Side-chain replacements in a nanobody against a Terrimonas DUF3868 protein

The target, a DUF3868 domain-containing protein from Terrimonas sp.: MKILITYLVTLTIFTLSCFGQKSINLIMSIDNQIAVGSLSNIEITLINHDDIKESIEVSYYPGNLSISDSGYKKLLSADIKYMLLTFNYFENCKSGQKKYNYEIEVKKSWLENHFTVLNIYNTNKRQYKNVYMPLPSKNYTYEVIYPGGSVRRVTKKMLSNDCN

The starting nanobody: EVQLQASGGGLVQAGGSLRLSCAASGSDFDVLAMAWYRQSPGKERELVAKSEYLSTEYADSVKGRFTISNDAAKNTVDLQMNSLKPEDTAVYYCNAVVVLRGRYREFPDEVWGQGTQVTVSS

This is the structural model for those sequences.
Amino acid sequence: MKILITYLVTLTIFTLSCFGQKSINLIMSIDNQIAVGSLSNIEITLINHDDIKESIEVSYYPGNLSISDSGYKKLLSADIKYMLLTFNYFENCKSGQKKYNYEIEVKKSWLENHFTVLNIYNTNKRQYKNVYMPLPSKNYTYEVIYPGGSVRRVTKKMLSNDCN
Amino acid sequence: EVQLQASGGGLVQAGGSLRLSCAASGSDFDVLAMAWYRQSPGKERELVAKSEYLSTEYADSVKGRFTISNDAAKNTVDLQMNSLKPEDTAVYYCNAVVVLRGRYREFPDEVWGQGTQVTVSS
Repeated sequence: MKILITYLVTLTIFTLSCFGQKSINLIMSIDNQIAVGSLSNIEITLINHDDIKESIEVSYYPGNLSISDSGYKKLLSADIKYMLLTFNYFENCKSGQKKYNYEIEVKKSWLENHFTVLNIYNTNKRQYKNVYMPLPSKNYTYEVIYPGGSVRRVTKKMLSNDCN
Repeated sequence: EVQLQASGGGLVQAGGSLRLSCAASGSDFDVLAMAWYRQSPGKERELVAKSEYLSTEYADSVKGRFTISNDAAKNTVDLQMNSLKPEDTAVYYCNAVVVLRGRYREFPDEVWGQGTQVTVSS
């Protein structure tokens, strides 16, 4: 009796802890730097087929995008037309701190056990404006990489490396 | 590879109407935005209308006369052009921004269709 009650209590506590939050394996970089601590107002904005918006607050650190269980269920709904990851990024410059607003579409496939790398590039910066085309009406672009496959883009720098 | 096929151009009298259609085809892509641009001789290509998520955008010169609409299930965008003027004479180009889906990488890319001539006679 006491041993069974102890297992039931332990199992109940463990299951409650497992249902509190969901974690998506996401690493973000901005301008080739891993995004750490310079982000605010991180949300997933859902737009349904009636064009109604709902924003779900999420938290982020490298490797982890955390969402409540109730928020995660909403992401999986068939009624969602678009899912947008939105956030502010702050960059410290000589002229002061600059604020950037980013909006990146999230696919349902990103949620299904992928380890996802999101690289965002400010196309107004000299090193990127001749390399990447901005998204429509934006000053940035992005790419998404799925680790577990090998995608090689050989650059001139890589070809000139003599490994000495 | 994604390709755009445009149709529906031609000759029309001033005050008339035309409907342009554009379809995106290929494998392993999603459409982020579709747009129509136009280019008159001696001028730079200009945006006419764009459809992206919930928003549409029109050049001031065509507002109230042109309507962009999309069918996401077919990856098509149409441009309904009413009350046409001789100034609307141009080559019209379909444009799309697509996300290319690979096994290892997704990224946006821009695709252009072949132009279709629209001529509006006075």

The site was mostly a surface of strands and loops. The nanobody's CDR3 paired its backbone with target Val144 and Tyr146, CDR2 reached target Tyr82, Leu84, Glu105 and Ser137, and CDR1 met target Lys107. Numbering is sequential along each chain, not an antibody scheme. All structures and binding effects here were computed, not measured, and may be mistaken. Each mutant was built on and compared with the working design, meaning the best so far.

The first mutant, L32V with P108A, ranked far worse. In CDR3, Pro108 had rested against target Leu135 and Tyr142, which Leu32 in CDR1 also grazed. Both replacements shrank side chains at this hydrophobic patch and may have left it underfilled, though the mutant had no reliable binding pose to inspect.

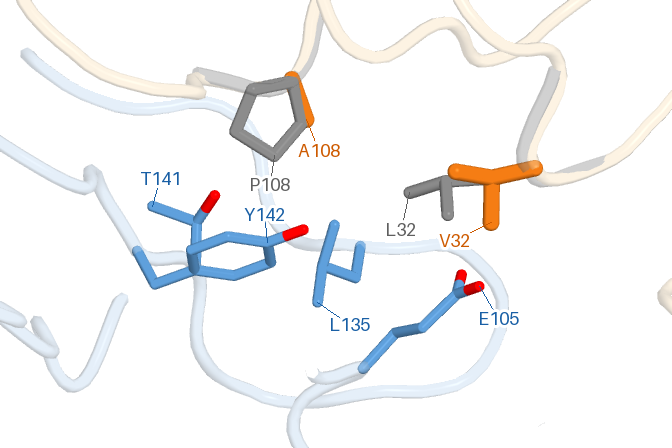
P108A and L32V on the earlier pose near target Leu135 and Tyr142, with old side chains gray, new ones orange and target residues blue. These views use one predicted model apiece and draw its polar contacts as dashes; the discussion ignores those that don't recur across predictions.

A33L with Y104Q gave a large predicted loss and could not be placed confidently. Ala33 in CDR1 had sat at the edge of target Pro136, perhaps without room for leucine. Tyr104 in CDR3 had lain against target Gly149 and shared a backbone hydrogen bond with Tyr146, so either replacement could have been responsible.

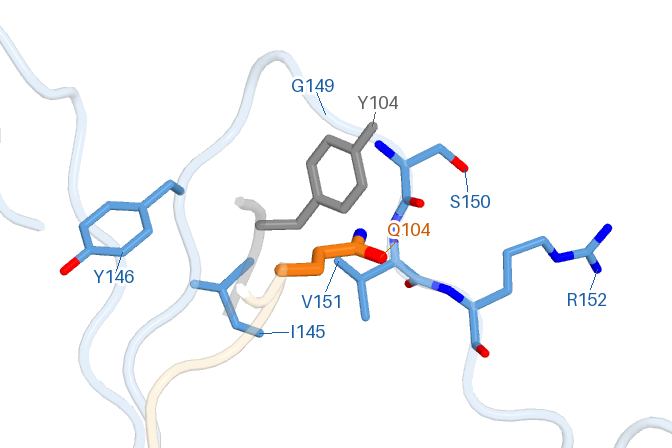
Y104Q on the earlier pose, near target Tyr146 and Gly149.

With L54P and G102R, predicted affinity fell sharply and the binding mode became uncertain. Leu54 in CDR2 had contacted target Ile47 and Asp51, while Gly102 in CDR3 brushed target Tyr146. Adding proline and removing glycine both restrict the backbone, which may have distorted the loops.

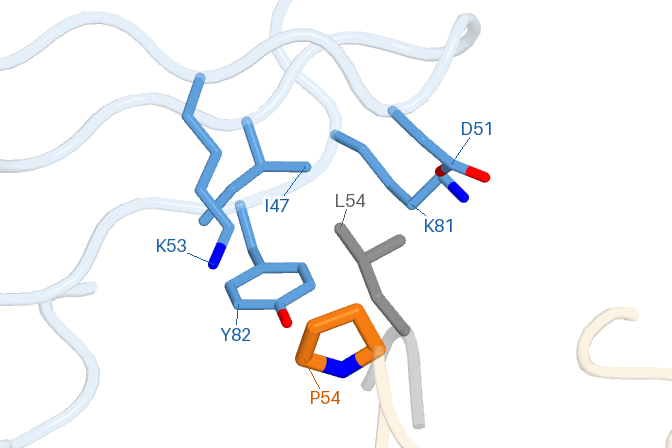
L54P beside target Ile47, Asp51 and Lys53.

K50R with Y104G ranked far better and became the working design. In CDR2, Arg50 kept the lysine's hydrogen bond to target Ser137 and added packing against Pro136. Gly104 preserved the backbone pairing with target Tyr146, and the binder backbone at 102, 103 and 104 made new hydrogen bonds to that residue. Losing the bulky ring plausibly let CDR3 settle closer, although the two replacements were not tested separately.

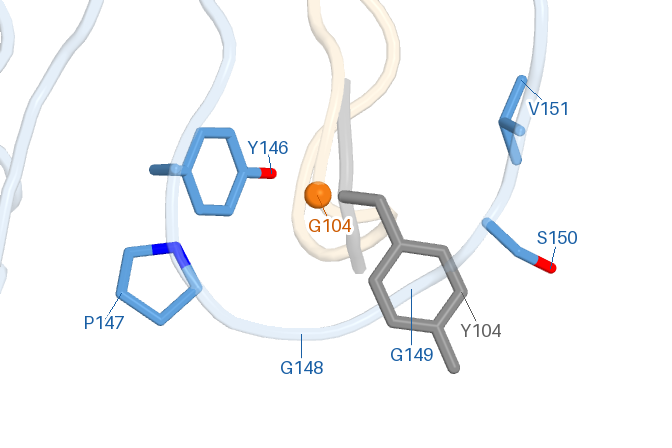
Y104G beside target Tyr146 through Val151.

The combination of L54F, G104D and F107E was predicted to be strongly deleterious, with no dependable pose. Leu54 had fitted against target Ile47, Asp51 and Lys53, where a ring might crowd. Asp104 gave up glycine's flexibility beside target Tyr146, and replacing Phe107 in CDR3 put an acid where the ring had touched target Glu143, inviting repulsion.

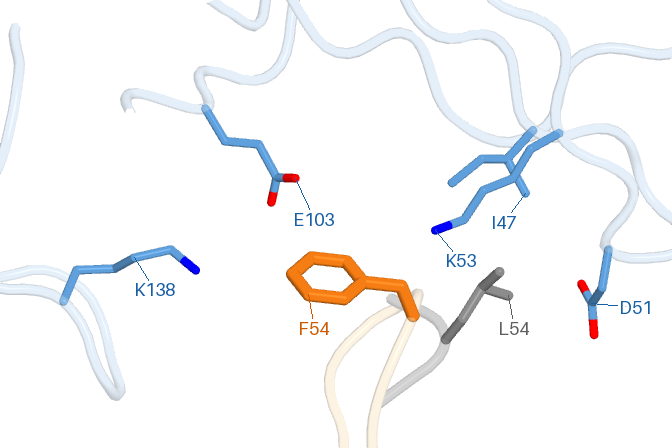
L54F on the earlier pose, near target Ile47, Asp51 and Lys53.

R103G with D109Y, both in CDR3, brought a predicted gain and was carried forward. Arg103 had made a backbone hydrogen bond to target Tyr146, whereas Gly103 only skimmed that residue and the stretch from Gly149 to Arg152. Binder position 109 hardly touched target Met133 before or after. These contacts did not explain the gain.

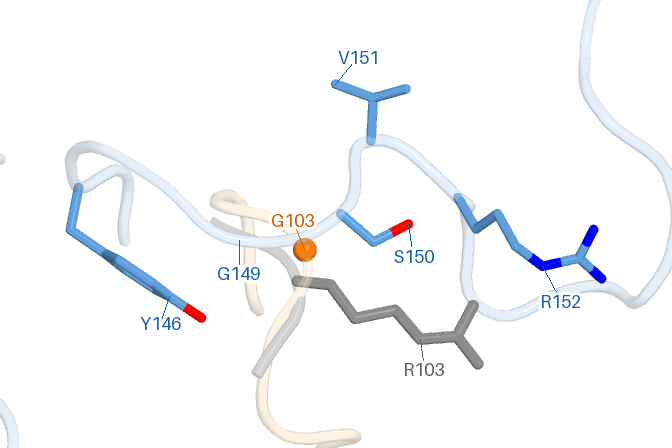
R103G near target Tyr146 and Gly149 through Arg152.

D30G with E106N was expected to hurt badly, and no convincing complex emerged. Asp30 in CDR1 had formed a salt bridge with target Lys107. Glu106 in CDR3 had paired its backbone with target Val144 and hydrogen-bonded to Tyr146. Glycine cannot make the bridge, and the shorter, neutral asparagine may have been a poor substitute for glutamate.

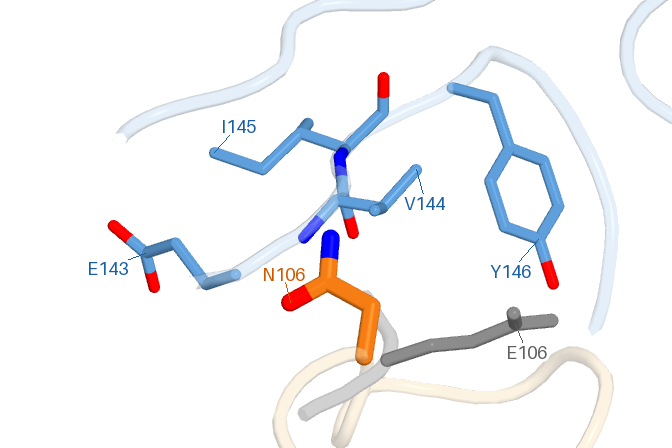
E106N on the earlier pose, beside target Glu143 through Tyr146.

The mutant carrying L54R and R105F ranked worse. Arg54 retained the leucine's neighbors but brought an unpaired positive charge close to target Lys53. In CDR3, Phe105 exchanged the arginine's salt bridge to target Glu143 for packing against Glu143, Ile145 and Val151. That added surface, even with binder Ala33 now against target Pro136, apparently did not offset the poorer electrostatics.

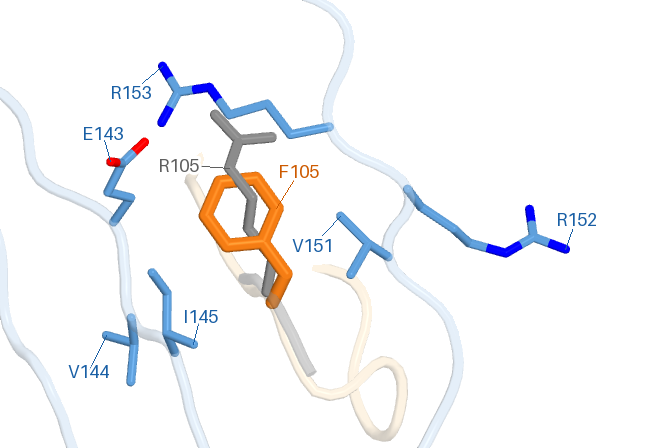
R105F near target Glu143, Ile145 and Val151.

With L32F and R101M, predicted affinity dropped steeply. Phe32 pressed against target Glu105, Leu135 and Tyr142, which leucine had only grazed, and Met101 in CDR3 met target Lys107 where arginine had brushed Tyr146. In CDR2, Glu52 gained contact with target Pro136, while Glu57 lost its hydrogen bond to target Ser137. Contacts mostly increased, so they offered little explanation for a loss this large.

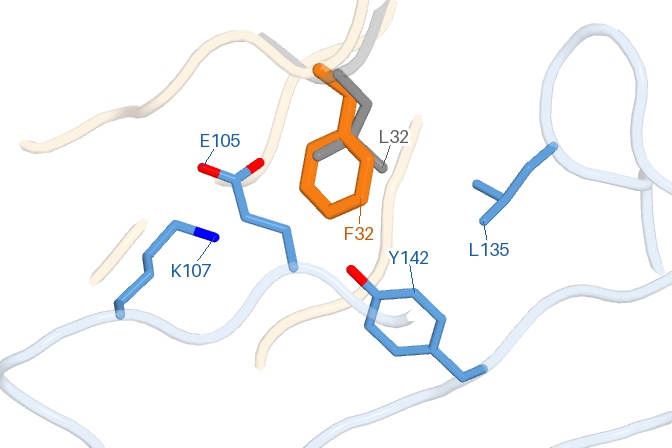
L32F among target Glu105, Lys107, Leu135 and Tyr142.

Y53R, L54R and G102R together produced a predicted loss. In CDR2, Tyr53 had touched target Tyr82 and Leu84 and hydrogen-bonded to Glu105. Arg53 made a salt bridge with that glutamate, and Arg54 made another with target Glu103, though close to Lys53. In CDR3, however, Arg102 and Glu106 no longer hydrogen-bonded to target Tyr146, and Phe107 left target Glu143. A loosened CDR3 may have outweighed the new charge pairs.

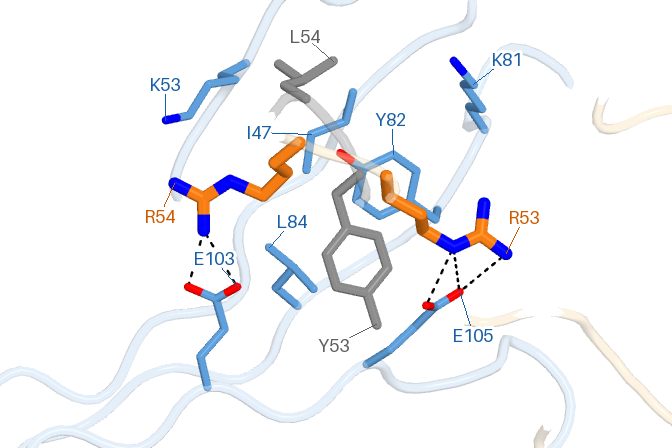
Y53R and L54R near target Tyr82, Glu103 and Glu105.

R105P with Y109H ranked much worse and yielded no trustworthy pose. Tyr109 had made only glancing contact with target Met133, whereas Arg105 had bridged to target Glu143. Proline seemed the likelier cause, since it removed that charge and constrained the backbone in a segment paired with the target.

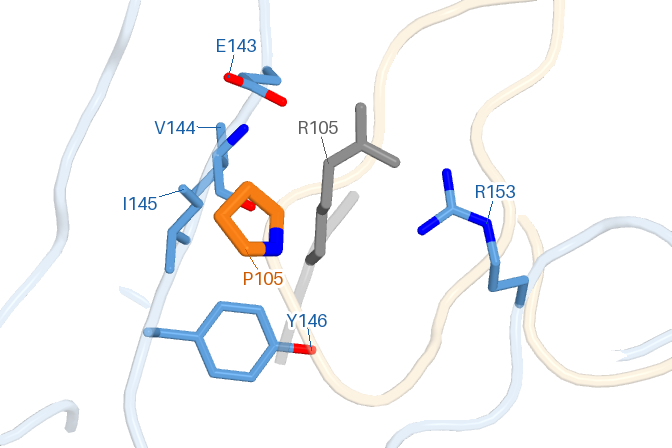
R105P on the earlier pose, near target Glu143 and Ile145.

G103N with R105V was predicted to be deleterious. Asn103 recovered a backbone hydrogen bond to target Tyr146, while Val105 leaned on target Ile145 and Val151 without the salt bridge to Glu143. As with phenylalanine, hydrophobic contact seemed an inadequate exchange for the charge pair.

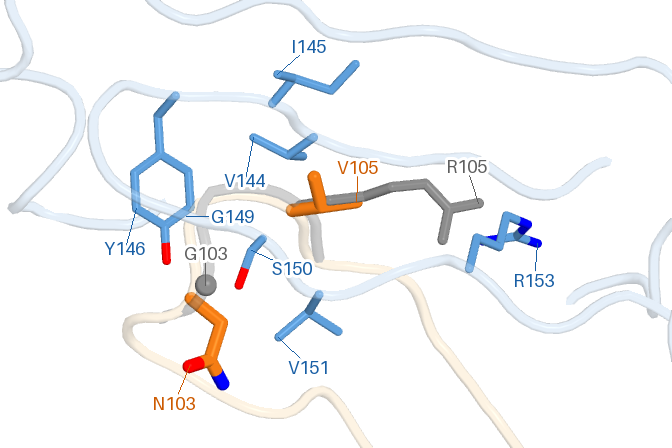
R105V and G103N near target Ile145, Tyr146 and Val151.

For R105K with F107V, the predicted loss was large and the pose unresolved. Both original side chains had engaged target Glu143. Lysine kept the charge but lacks arginine's reach and broad hydrogen-bonding group, and valine offers less surface than phenylalanine. Conserving charge was not sufficient in this pairing.

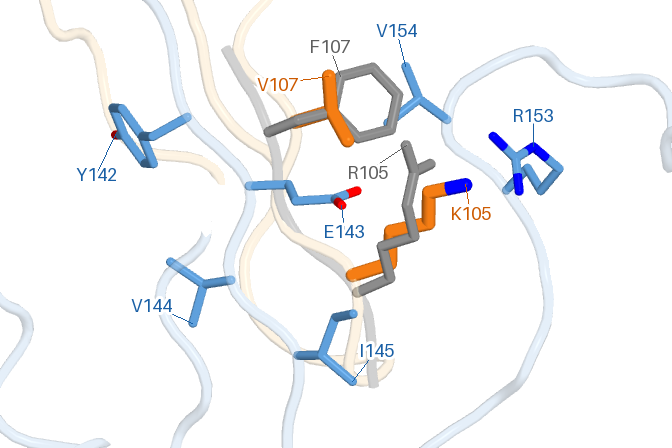
R105K and F107V on the earlier pose, around target Glu143.

E57S with F107M was predicted to be roughly neutral and was not kept. Ser57 dropped the hydrogen bond to target Ser137, while Met107 maintained contact with target Glu143 and extended to Tyr132 and Tyr142. Either the effects cancelled or neither mattered much.

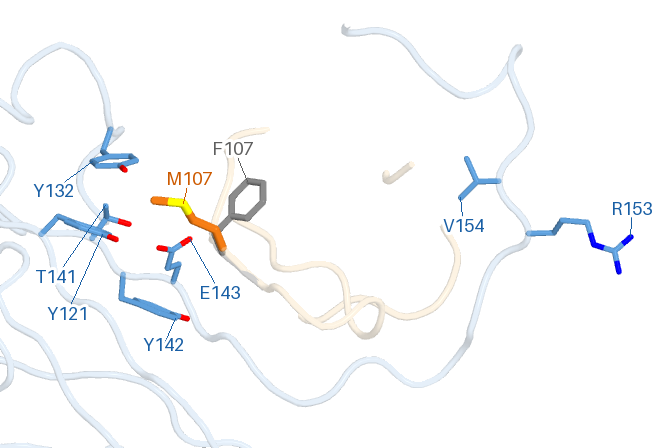
F107M near target Tyr132, Tyr142 and Glu143.

The mutant with L32E, R105Q and E106W was expected to hurt severely and had no credible placement. Glu32 would bring an acid near target Glu105 and the hydrophobic Leu135, and neutral Gln105 could not form a salt bridge with target Glu143. Trp106 put a large ring where glutamate had hydrogen-bonded to target Tyr146. Any of the three could have contributed.

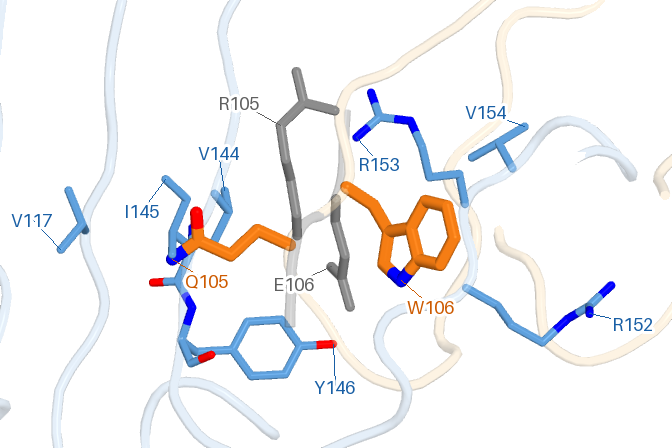
E106W and R105Q on the earlier pose, near target Val144, Ile145 and Tyr146.

With Y53R, L54R and E57P, predicted affinity rose, and this mutant became the working design. Arg53 again formed a salt bridge with target Glu105, and it added a backbone hydrogen bond to Tyr82. Arg54 left target Ile47 and Asp51 to lie against Leu84 and bridge to Glu103, despite nearby Lys53. Pro57 scarcely reached target Ser137, but binder Glu52 took over that hydrogen bond and touched target Pro136.

The same arginines had ranked worse alongside G102R. This time CDR3 held on to target Tyr146, which suggested that G102R had been the liability, although a benefit from Pro57 could also account for the difference.

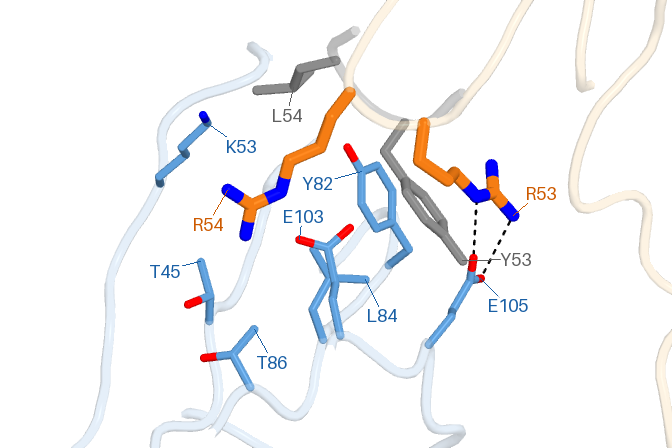
L54R and Y53R near target Tyr82, Leu84, Glu103 and Glu105.

G102R with E106M ranked far worse, leaving the pose in doubt. In the working design, Glu106 had formed a salt bridge with target Lys107 and hydrogen bonds with Trp110 and Tyr146, a polar network that methionine is poorly suited to keep. Arginine at 102 may also have disturbed the backbone hydrogen bond that glycine made to target Tyr146.

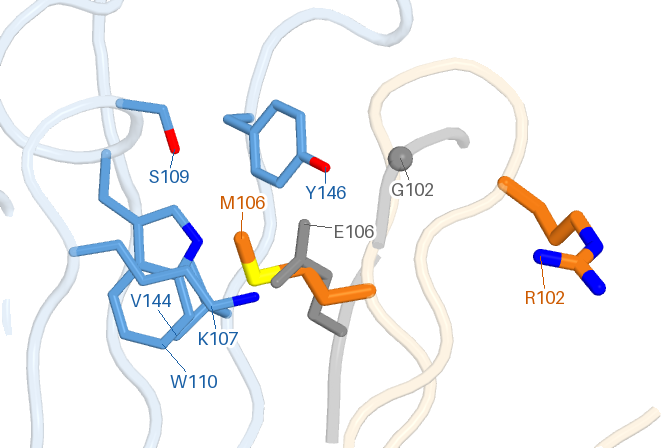
E106M and G102R on the earlier pose, near target Lys107, Trp110 and Tyr146.

G102D with E110N gave a large predicted loss. In CDR3, Asn110 rested on target Met133 as the glutamate had. Asp102 lost the backbone hydrogen bond to target Tyr146 and only skimmed Arg152. Binder Glu106 also lost its hydrogen bond to that tyrosine, though it gained packing against target Lys107. The pattern again pointed to a need for glycine at 102, without isolating it.

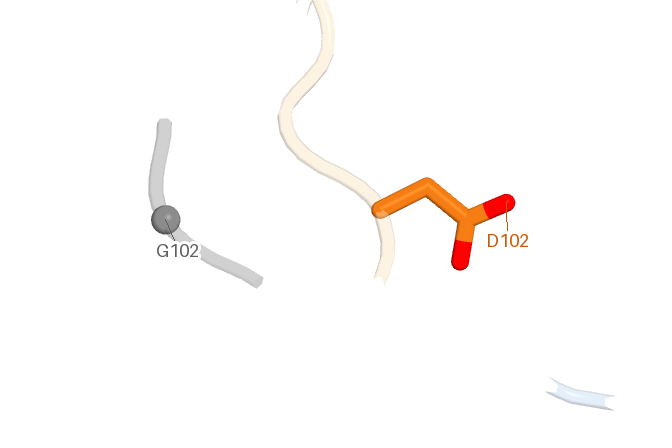
G102D, with the earlier binder laid onto the new pose.

The best design overall carried K50R, Y53R, L54R, E57P, R103G, Y104G and D109Y. It ranked far better than the starting nanobody, and its interface was predicted with confidence.

Its sequence: EVQLQASGGGLVQAGGSLRLSCAASGSDFDVLAMAWYRQSPGKERELVARSERRSTPYADSVKGRFTISNDAAKNTVDLQMNSLKPEDTAVYYCNAVVVLRGGGREFPYEVWGQGTQVTVSS

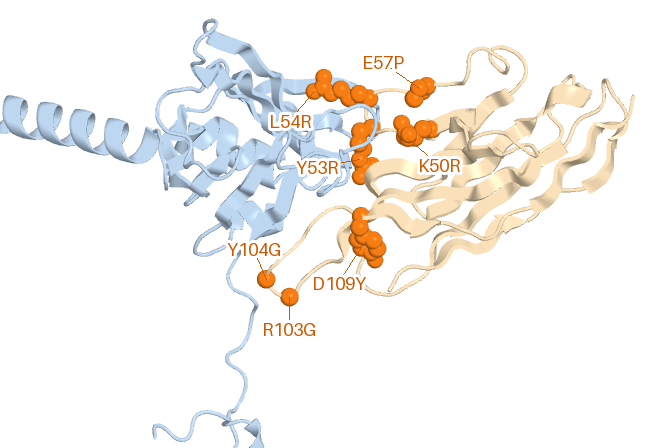
The whole final complex, with the target pale blue, the binder pale orange and side chains that differ from the start as orange spheres.

Against this target, the predictions favored a CDR3 whose backbone paired with target Val144 and Tyr146, with glycines at binder positions 102 to 104. They favored Arg105 opposite target Glu143, and Glu106 among target Lys107, Trp110 and Tyr146. Binder position 107 suited a sizeable nonpolar side chain, phenylalanine or possibly methionine, and Pro108 covered target Leu135 and Tyr142. In the other loops, the preferred design had Asp30 facing target Lys107, Ala33, Arg50 and Glu52 around target Pro136, and arginines at 53 and 54 reaching target Glu105 and Glu103, accompanied by binder Pro57.

The predictions disfavored charged side chains at binder position 102, every replacement tried for binder Leu32, Arg105 or Glu106, and trading a salt bridge for extra hydrophobic contact. Because every mutant combined replacements, these preferences for individual positions remained inferences.